Student: Which surface does the binder cover? The target is a putative phage-related integrase from Bacillota: MQIKNSTKLLLKYDVYARLLKDYLSLDEFNNLSPLTISSRRLTIVSFMNYLGDNGVASIYNCNQKNVTNYLISICNLASSTISGRTFILRHFFNYLYNASYIMYSGNEFYHFIHLMKLDG

The starting minibinder is: SEIEIKQKFMIKFLDAVLYMLNYMKLSKEMRQAISNYVDILEELVEDLGLANKEIIDKIKEAYSLL

Predicted structure:
Amino acid sequence: MQIKNSTKLLLKYDVYARLLKDYLSLDEFNNLSPLTISSRRLTIVSFMNYLGDNGVASIYNCNQKNVTNYLISICNLASSTISGRTFILRHFFNYLYNASYIMYSGNEFYHFIHLMKLDG
Amino acid sequence: SEIEIKQKFMIKFLDAVLYMLNYMKLSKEMRQAISNYVDILEELVEDLGLANKEIIDKIKEAYSLL
């Protein structure tokens, strides 16, 4: 499989760099394809850049409004892309909770996003 | 237009809320969580300038069911 030119999205805010590395270094990633890992990295970096662009300078300050607004901000992407990013973000927030980065257990509203028809 | 696309997204969020309120058995804790989320959706409608009749009517309906 061929990854097209480009296309590693750069993390804009250094405050998130260690967290990104720790997440992508999880043992469960050892069995994932390079494409899957790249897709997860793209999603997390896109979200971290969104947080920084919107004045969220620490993951400890991330809240449900930030996540919902992010999903609205990518509304022009294909429904399958949005659905995939939503899945990846739920996984990421469960990691954040389990690793004690955030106080909110996997936000119960992220699960309700499955009830929406994001695929179009 | 970008605003219309975002409005359709907001309607999808509100429809999911209304489905839960109308058709699911909800604990007290889940009702509080949904109430908080409707507050967030209303803030986003204002922040992003997404108000239209359908969105406002759905927000009012959600509050009336809480």

Tutor: It covers a mostly helical surface. Binder helix 1 lies against target I72, C75, L115 and M116, while helix 2 meets the more polar Q64, K65, T68 and N69. All structures and binding effects here are computed, and only experiments could confirm them.

Student: What does the binder mutation K12I do?

Tutor: It is predicted to weaken binding. K12 only grazes target M116, K117, L118 and G120, whereas isoleucine rests against L118. That hydrophobic contact does not explain the loss.

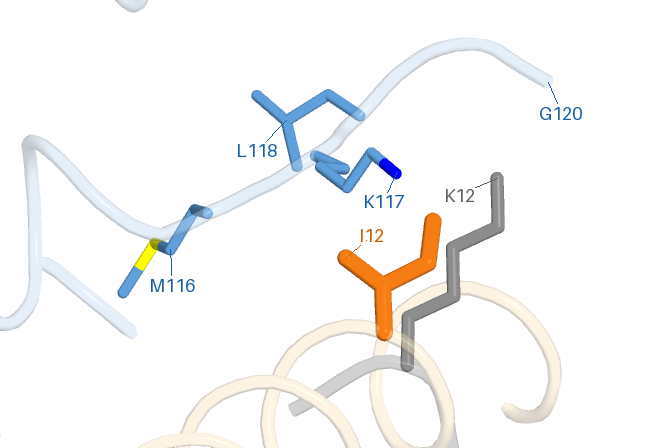
K12I near target M116, K117, L118 and G120, with the old side chain gray, the new one orange and target residues blue. The close-ups each come from a single predicted structure, whose polar contacts are dashed; the description keeps to bonds found in a majority of the models.

Student: How about F13W with A16I?

Tutor: Predicted affinity decreases sharply. F13 sits against target T68, I72 and M116, and A16 against M116, but this candidate has no reliable placement. Both mutations add bulk, so crowding is plausible.

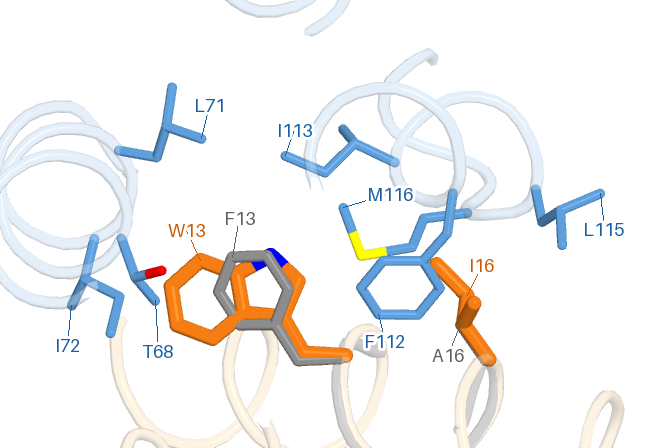
F13W and A16I laid onto the parent's pose, near target T68, I72, L115 and M116.

Student: And Y37F with L48K, in helix 2?

Tutor: The pair is computed to be unfavorable. Phenylalanine keeps target T68 and F112 and gains M116, but loses the Q64 contact and the hydrogen bond to T68. K48 still touches I72, placing a charged residue beside a hydrophobic one. Either change could be responsible.

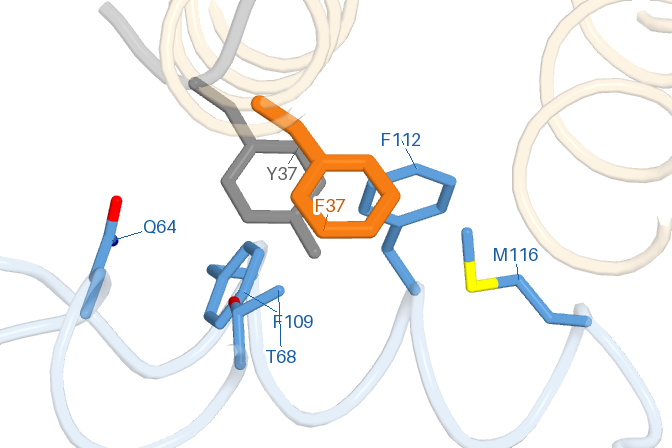
Y37F near target Q64, T68, F112 and M116.

Student: What happens with F13H?

Tutor: Predicted binding is reduced, and the binder's position becomes uncertain. A polar ring may be a poor partner for target I72 and M116, which the phenylalanine touches.

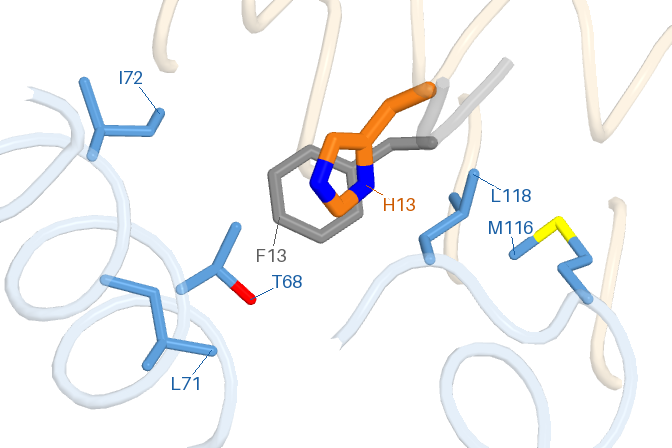
F13H near target T68, I72 and M116.

Student: Does D47E matter?

Tutor: Predicted binding is essentially unchanged. Glutamate is longer but forms the same salt bridge to target K65, while binder I40 loses contact with Q64. The parent sequence keeps D47.

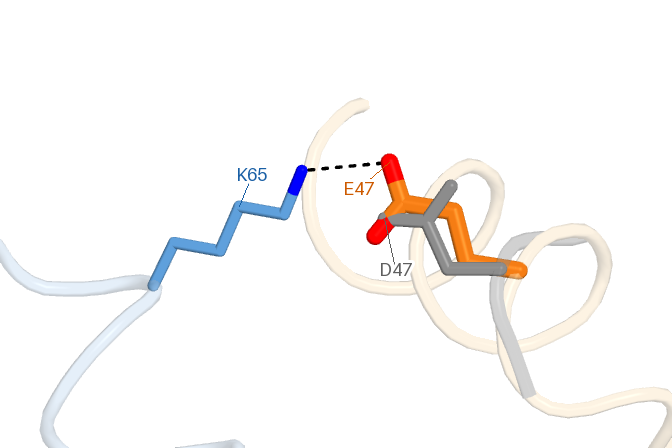
D47E beside target K65.

Student: What about A33Y?

Tutor: Predicted affinity stays about the same, so A33 remains. Alanine has no steady contact, while tyrosine reaches target Q64, Y104, F109 and F112 and hydrogen-bonds to the backbone of E108 and F109. Added contacts need not bring a predicted gain.

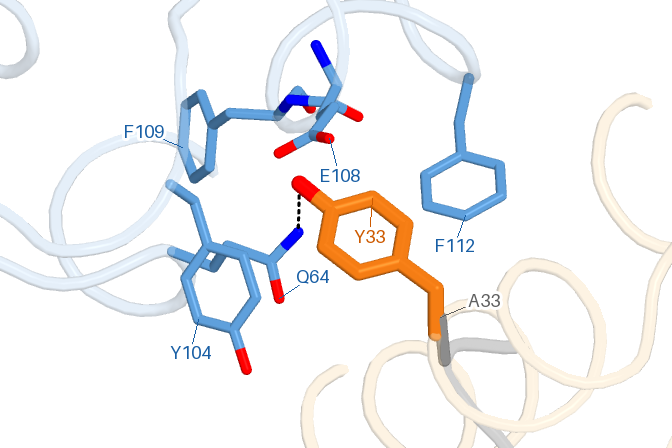
A33Y near target Q64, Y104, E108, F109 and F112.

Student: What does F13L do?

Tutor: It is predicted to strengthen binding greatly, and this candidate becomes the parent sequence. Leucine merely brushes target T68, giving up the ring's contacts with I72 and M116, so its own contacts do not explain the gain. Given the tryptophan and histidine results, a smaller, nonaromatic hydrophobic residue may let the helix seat better.

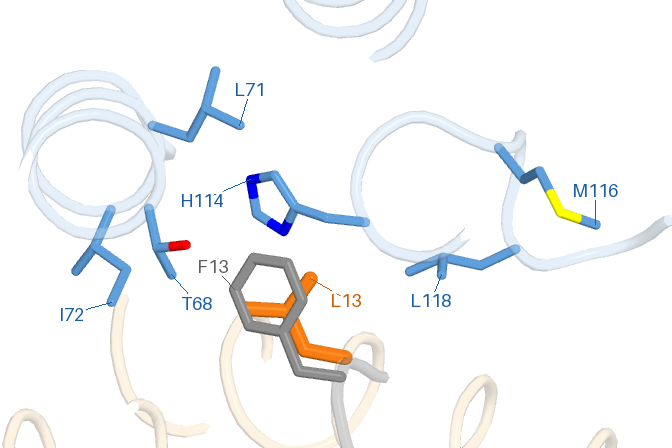
F13L near target T68, L71, I72 and M116.

Student: How do Y19F, I40H and L48N fare together?

Tutor: They are predicted to impair binding severely, leaving no dependable model of the complex. In the parent, Y19 has no steady contact, I40 lies against target Q64 and K65, and L48 against I72. Making the last two polar may cost useful packing, but no mutation is isolated.

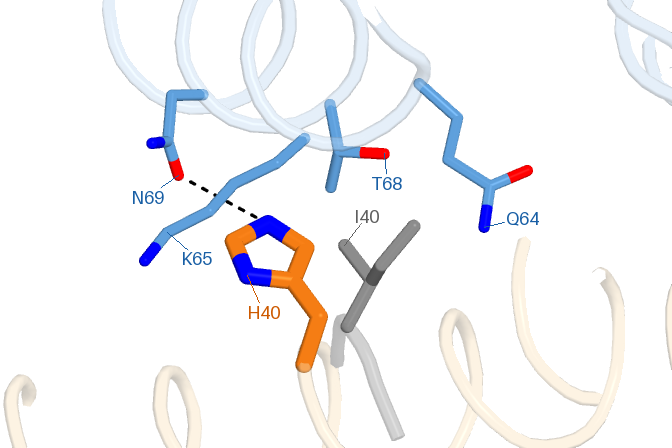
I40H near target Q64, K65, T68 and N69.

Student: And I5F with F9L?

Tutor: Predicted affinity decreases steeply. F5 adds target N76 to the C75 contact, while L9 keeps L71, I72 and C75 but loses I82. Binder N36 also gains a hydrogen bond to E108. These modest shifts do not account for so large a drop.

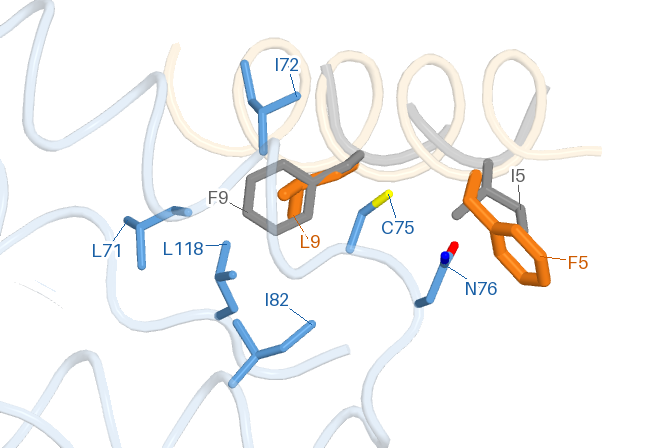
I5F and F9L near target L71, I72, C75, N76 and I82.

Student: What about Y37L with I40N?

Tutor: This combination is computed to be highly unfavorable, and where it would sit is unclear. Leucine cannot make tyrosine's hydrogen bond to target T68, and asparagine offers less nonpolar surface than I40 presents to Q64 and K65. Both may contribute.

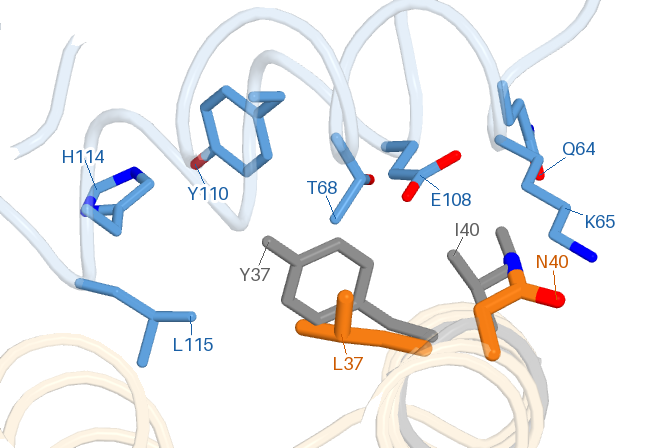
Y37L and I40N near target Q64, K65 and T68.

Student: What comes of I5K with F9I?

Tutor: Predicted binding is improved, and both mutations enter the parent sequence. K5 keeps the contact with target C75 and adds a hydrogen bond to N76, which isoleucine's side chain cannot make. I9 touches I72 and C75 but loses L71 and I82, and binder E2 now meets C75. Lysine's long chain and polar tip may suit this loop, though the pair shares the credit.

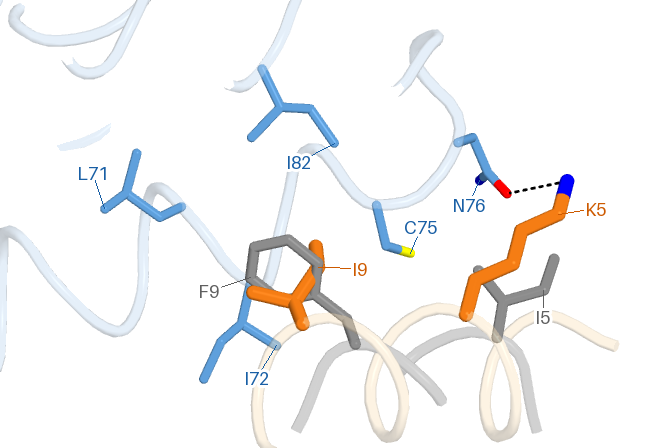
I5K and F9I near target L71, I72, C75, N76 and I82.

Student: How about A16Q with E43R?

Tutor: Predicted binding is greatly reduced, with no trustworthy arrangement of the complex. A16 lightly touches target L115, where glutamine may not fit. E43 forms a salt bridge with K65, which arginine would replace with like charges. Either could do the damage.

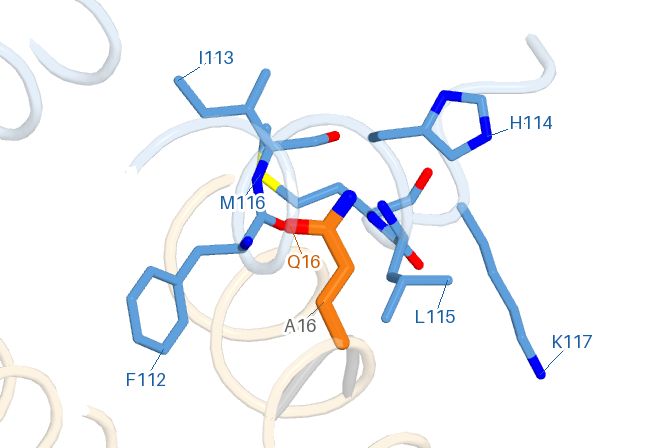
A16Q laid onto the parent's pose, near target F112, L115 and M116.

Student: And M20Q, D47E and L48H together?

Tutor: Predicted affinity increases, and all three join the parent sequence. Q20 touches target L115 as methionine did, and E47 preserves the K65 salt bridge. H48 keeps the I72 contact and adds a hydrogen bond to N69. Elsewhere, binder I9 gains L71, A33 gains E108 and L44 gains I72. Since D47E alone was neutral earlier, the other mutations are likelier contributors, perhaps through histidine's ability to both pack and hydrogen-bond.

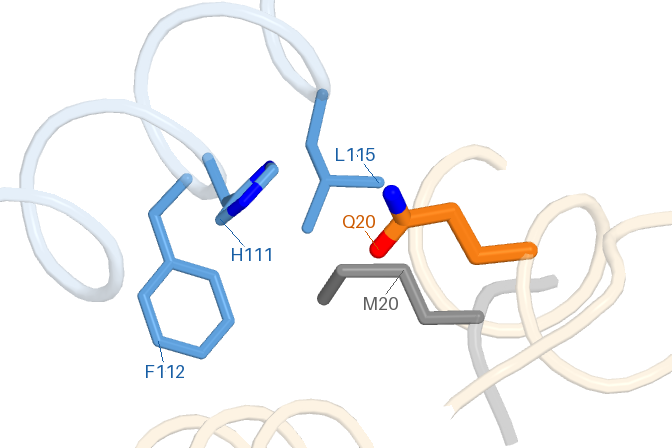
M20Q near target H111, F112 and L115.

Student: What do E29K and E46D do?

Tutor: Predicted binding is about unchanged, and neither is kept. K29 just reaches target N107, while position 46 has no steady contact with either acid. Binder L13 trades M116 for L118, and Y37 loses F112.

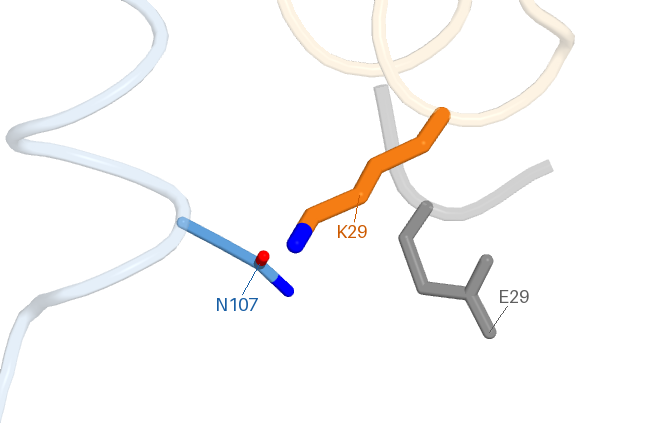
E29K beside target N107, in the candidate with E46D.

Student: And E29K with Y63R?

Tutor: This pair is computed to be roughly neutral, so the parent sequence stands. K29 now rests against target N107, which glutamate did not, and position 63 in helix 3 makes no steady contact before or after. Both positions appear peripheral.

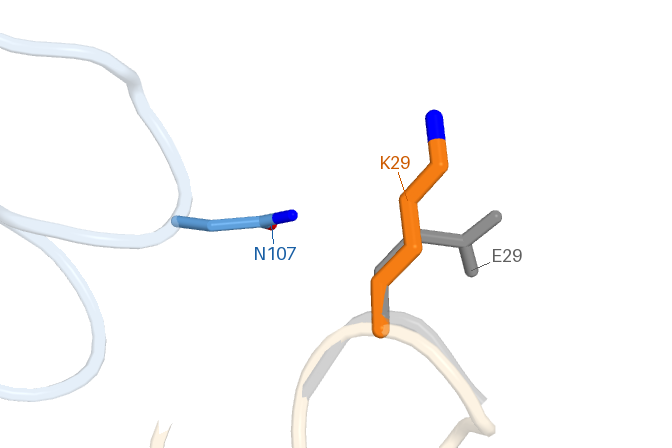
E29K beside target N107, in the candidate with Y63R.

Student: What if I9F restores the original ring?

Tutor: That is predicted to weaken binding. Both residues touch target L71, I72 and C75, but with phenylalanine, binder K5 loses its hydrogen bond to N76 and A33 loses E108. The larger ring may shift the binder, which suggests isoleucine itself helps in this parent.

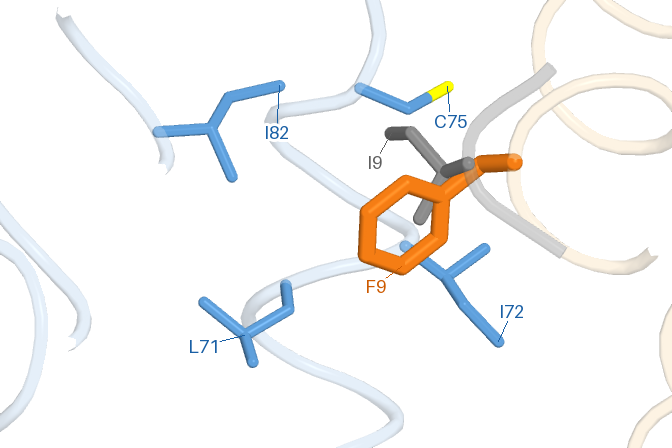
I9F near target L71, I72, C75 and I82.

Student: What about E2Q, Y37Q and E47W?

Tutor: Together they are computed to be strongly unfavorable. Q2 hydrogen-bonds to target N76, which glutamate only skimmed. Q37 hydrogen-bonds to Q64 and touches H111 and L115, but loses F112 and the T68 hydrogen bond. W47 gives up the K65 salt bridge and finds no steady contact. Those losses plausibly outweigh the new bonds.

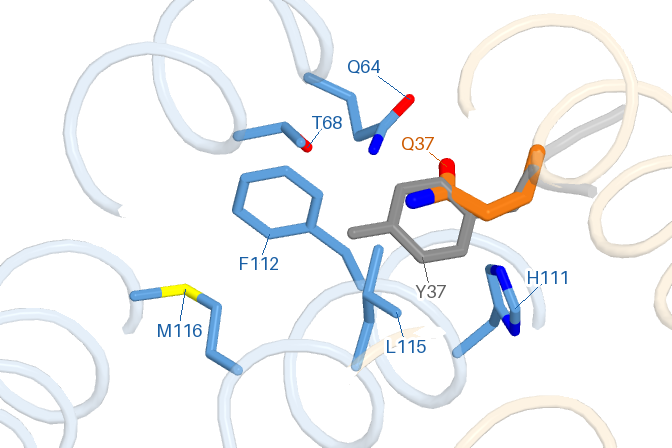
Y37Q near target Q64, T68, H111, F112 and L115.

Student: Which design is best overall?

Tutor: The one carrying I5K, F9I, F13L, M20Q, D47E and L48H. Its predicted binding is greatly improved over the start, and its interface is modelled with confidence. Its sequence is: SEIEKKQKIMIKLLDAVLYQLNYMKLSKEMRQAISNYVDILEELVEEHGLANKEIIDKIKEAYSLL

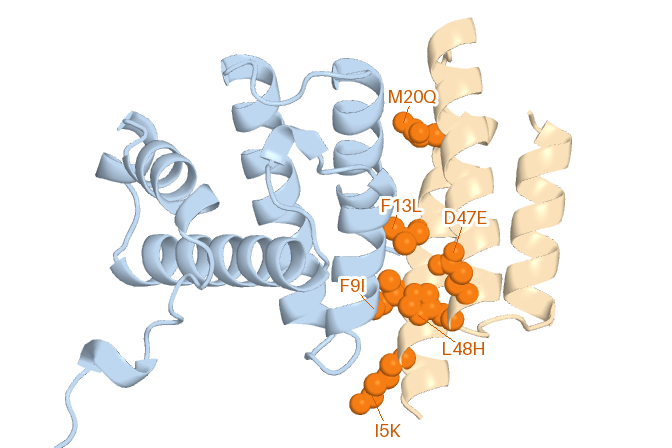
The final complex, with the target pale blue, the binder pale orange and side chains that differ from the start as orange spheres.

Student: So what does this target want from a binder?

Tutor: On helix 1, the predictions favor moderate aliphatic side chains over rings: I9 against target L71, I72 and C75, and L13 by M116. These have the clearest support from single mutations. The best design also has K5 hydrogen-bonding to target N76, with a small A16 and Q20 beside L115.

On helix 2, they favor Y37 contacting target F112 and hydrogen-bonding to T68, hydrophobic I40 and L44 along the target helix, acids at 43 and 47 for K65, and H48 bridging N69 and I72. Most of this evidence comes from combined mutations or retained contacts, so it is less certain.

The predictions argue against aromatic rings at binder positions 9 and 13 and, more tentatively, against enlarging A16, replacing Y37, making position 40 polar or removing the acids facing target K65.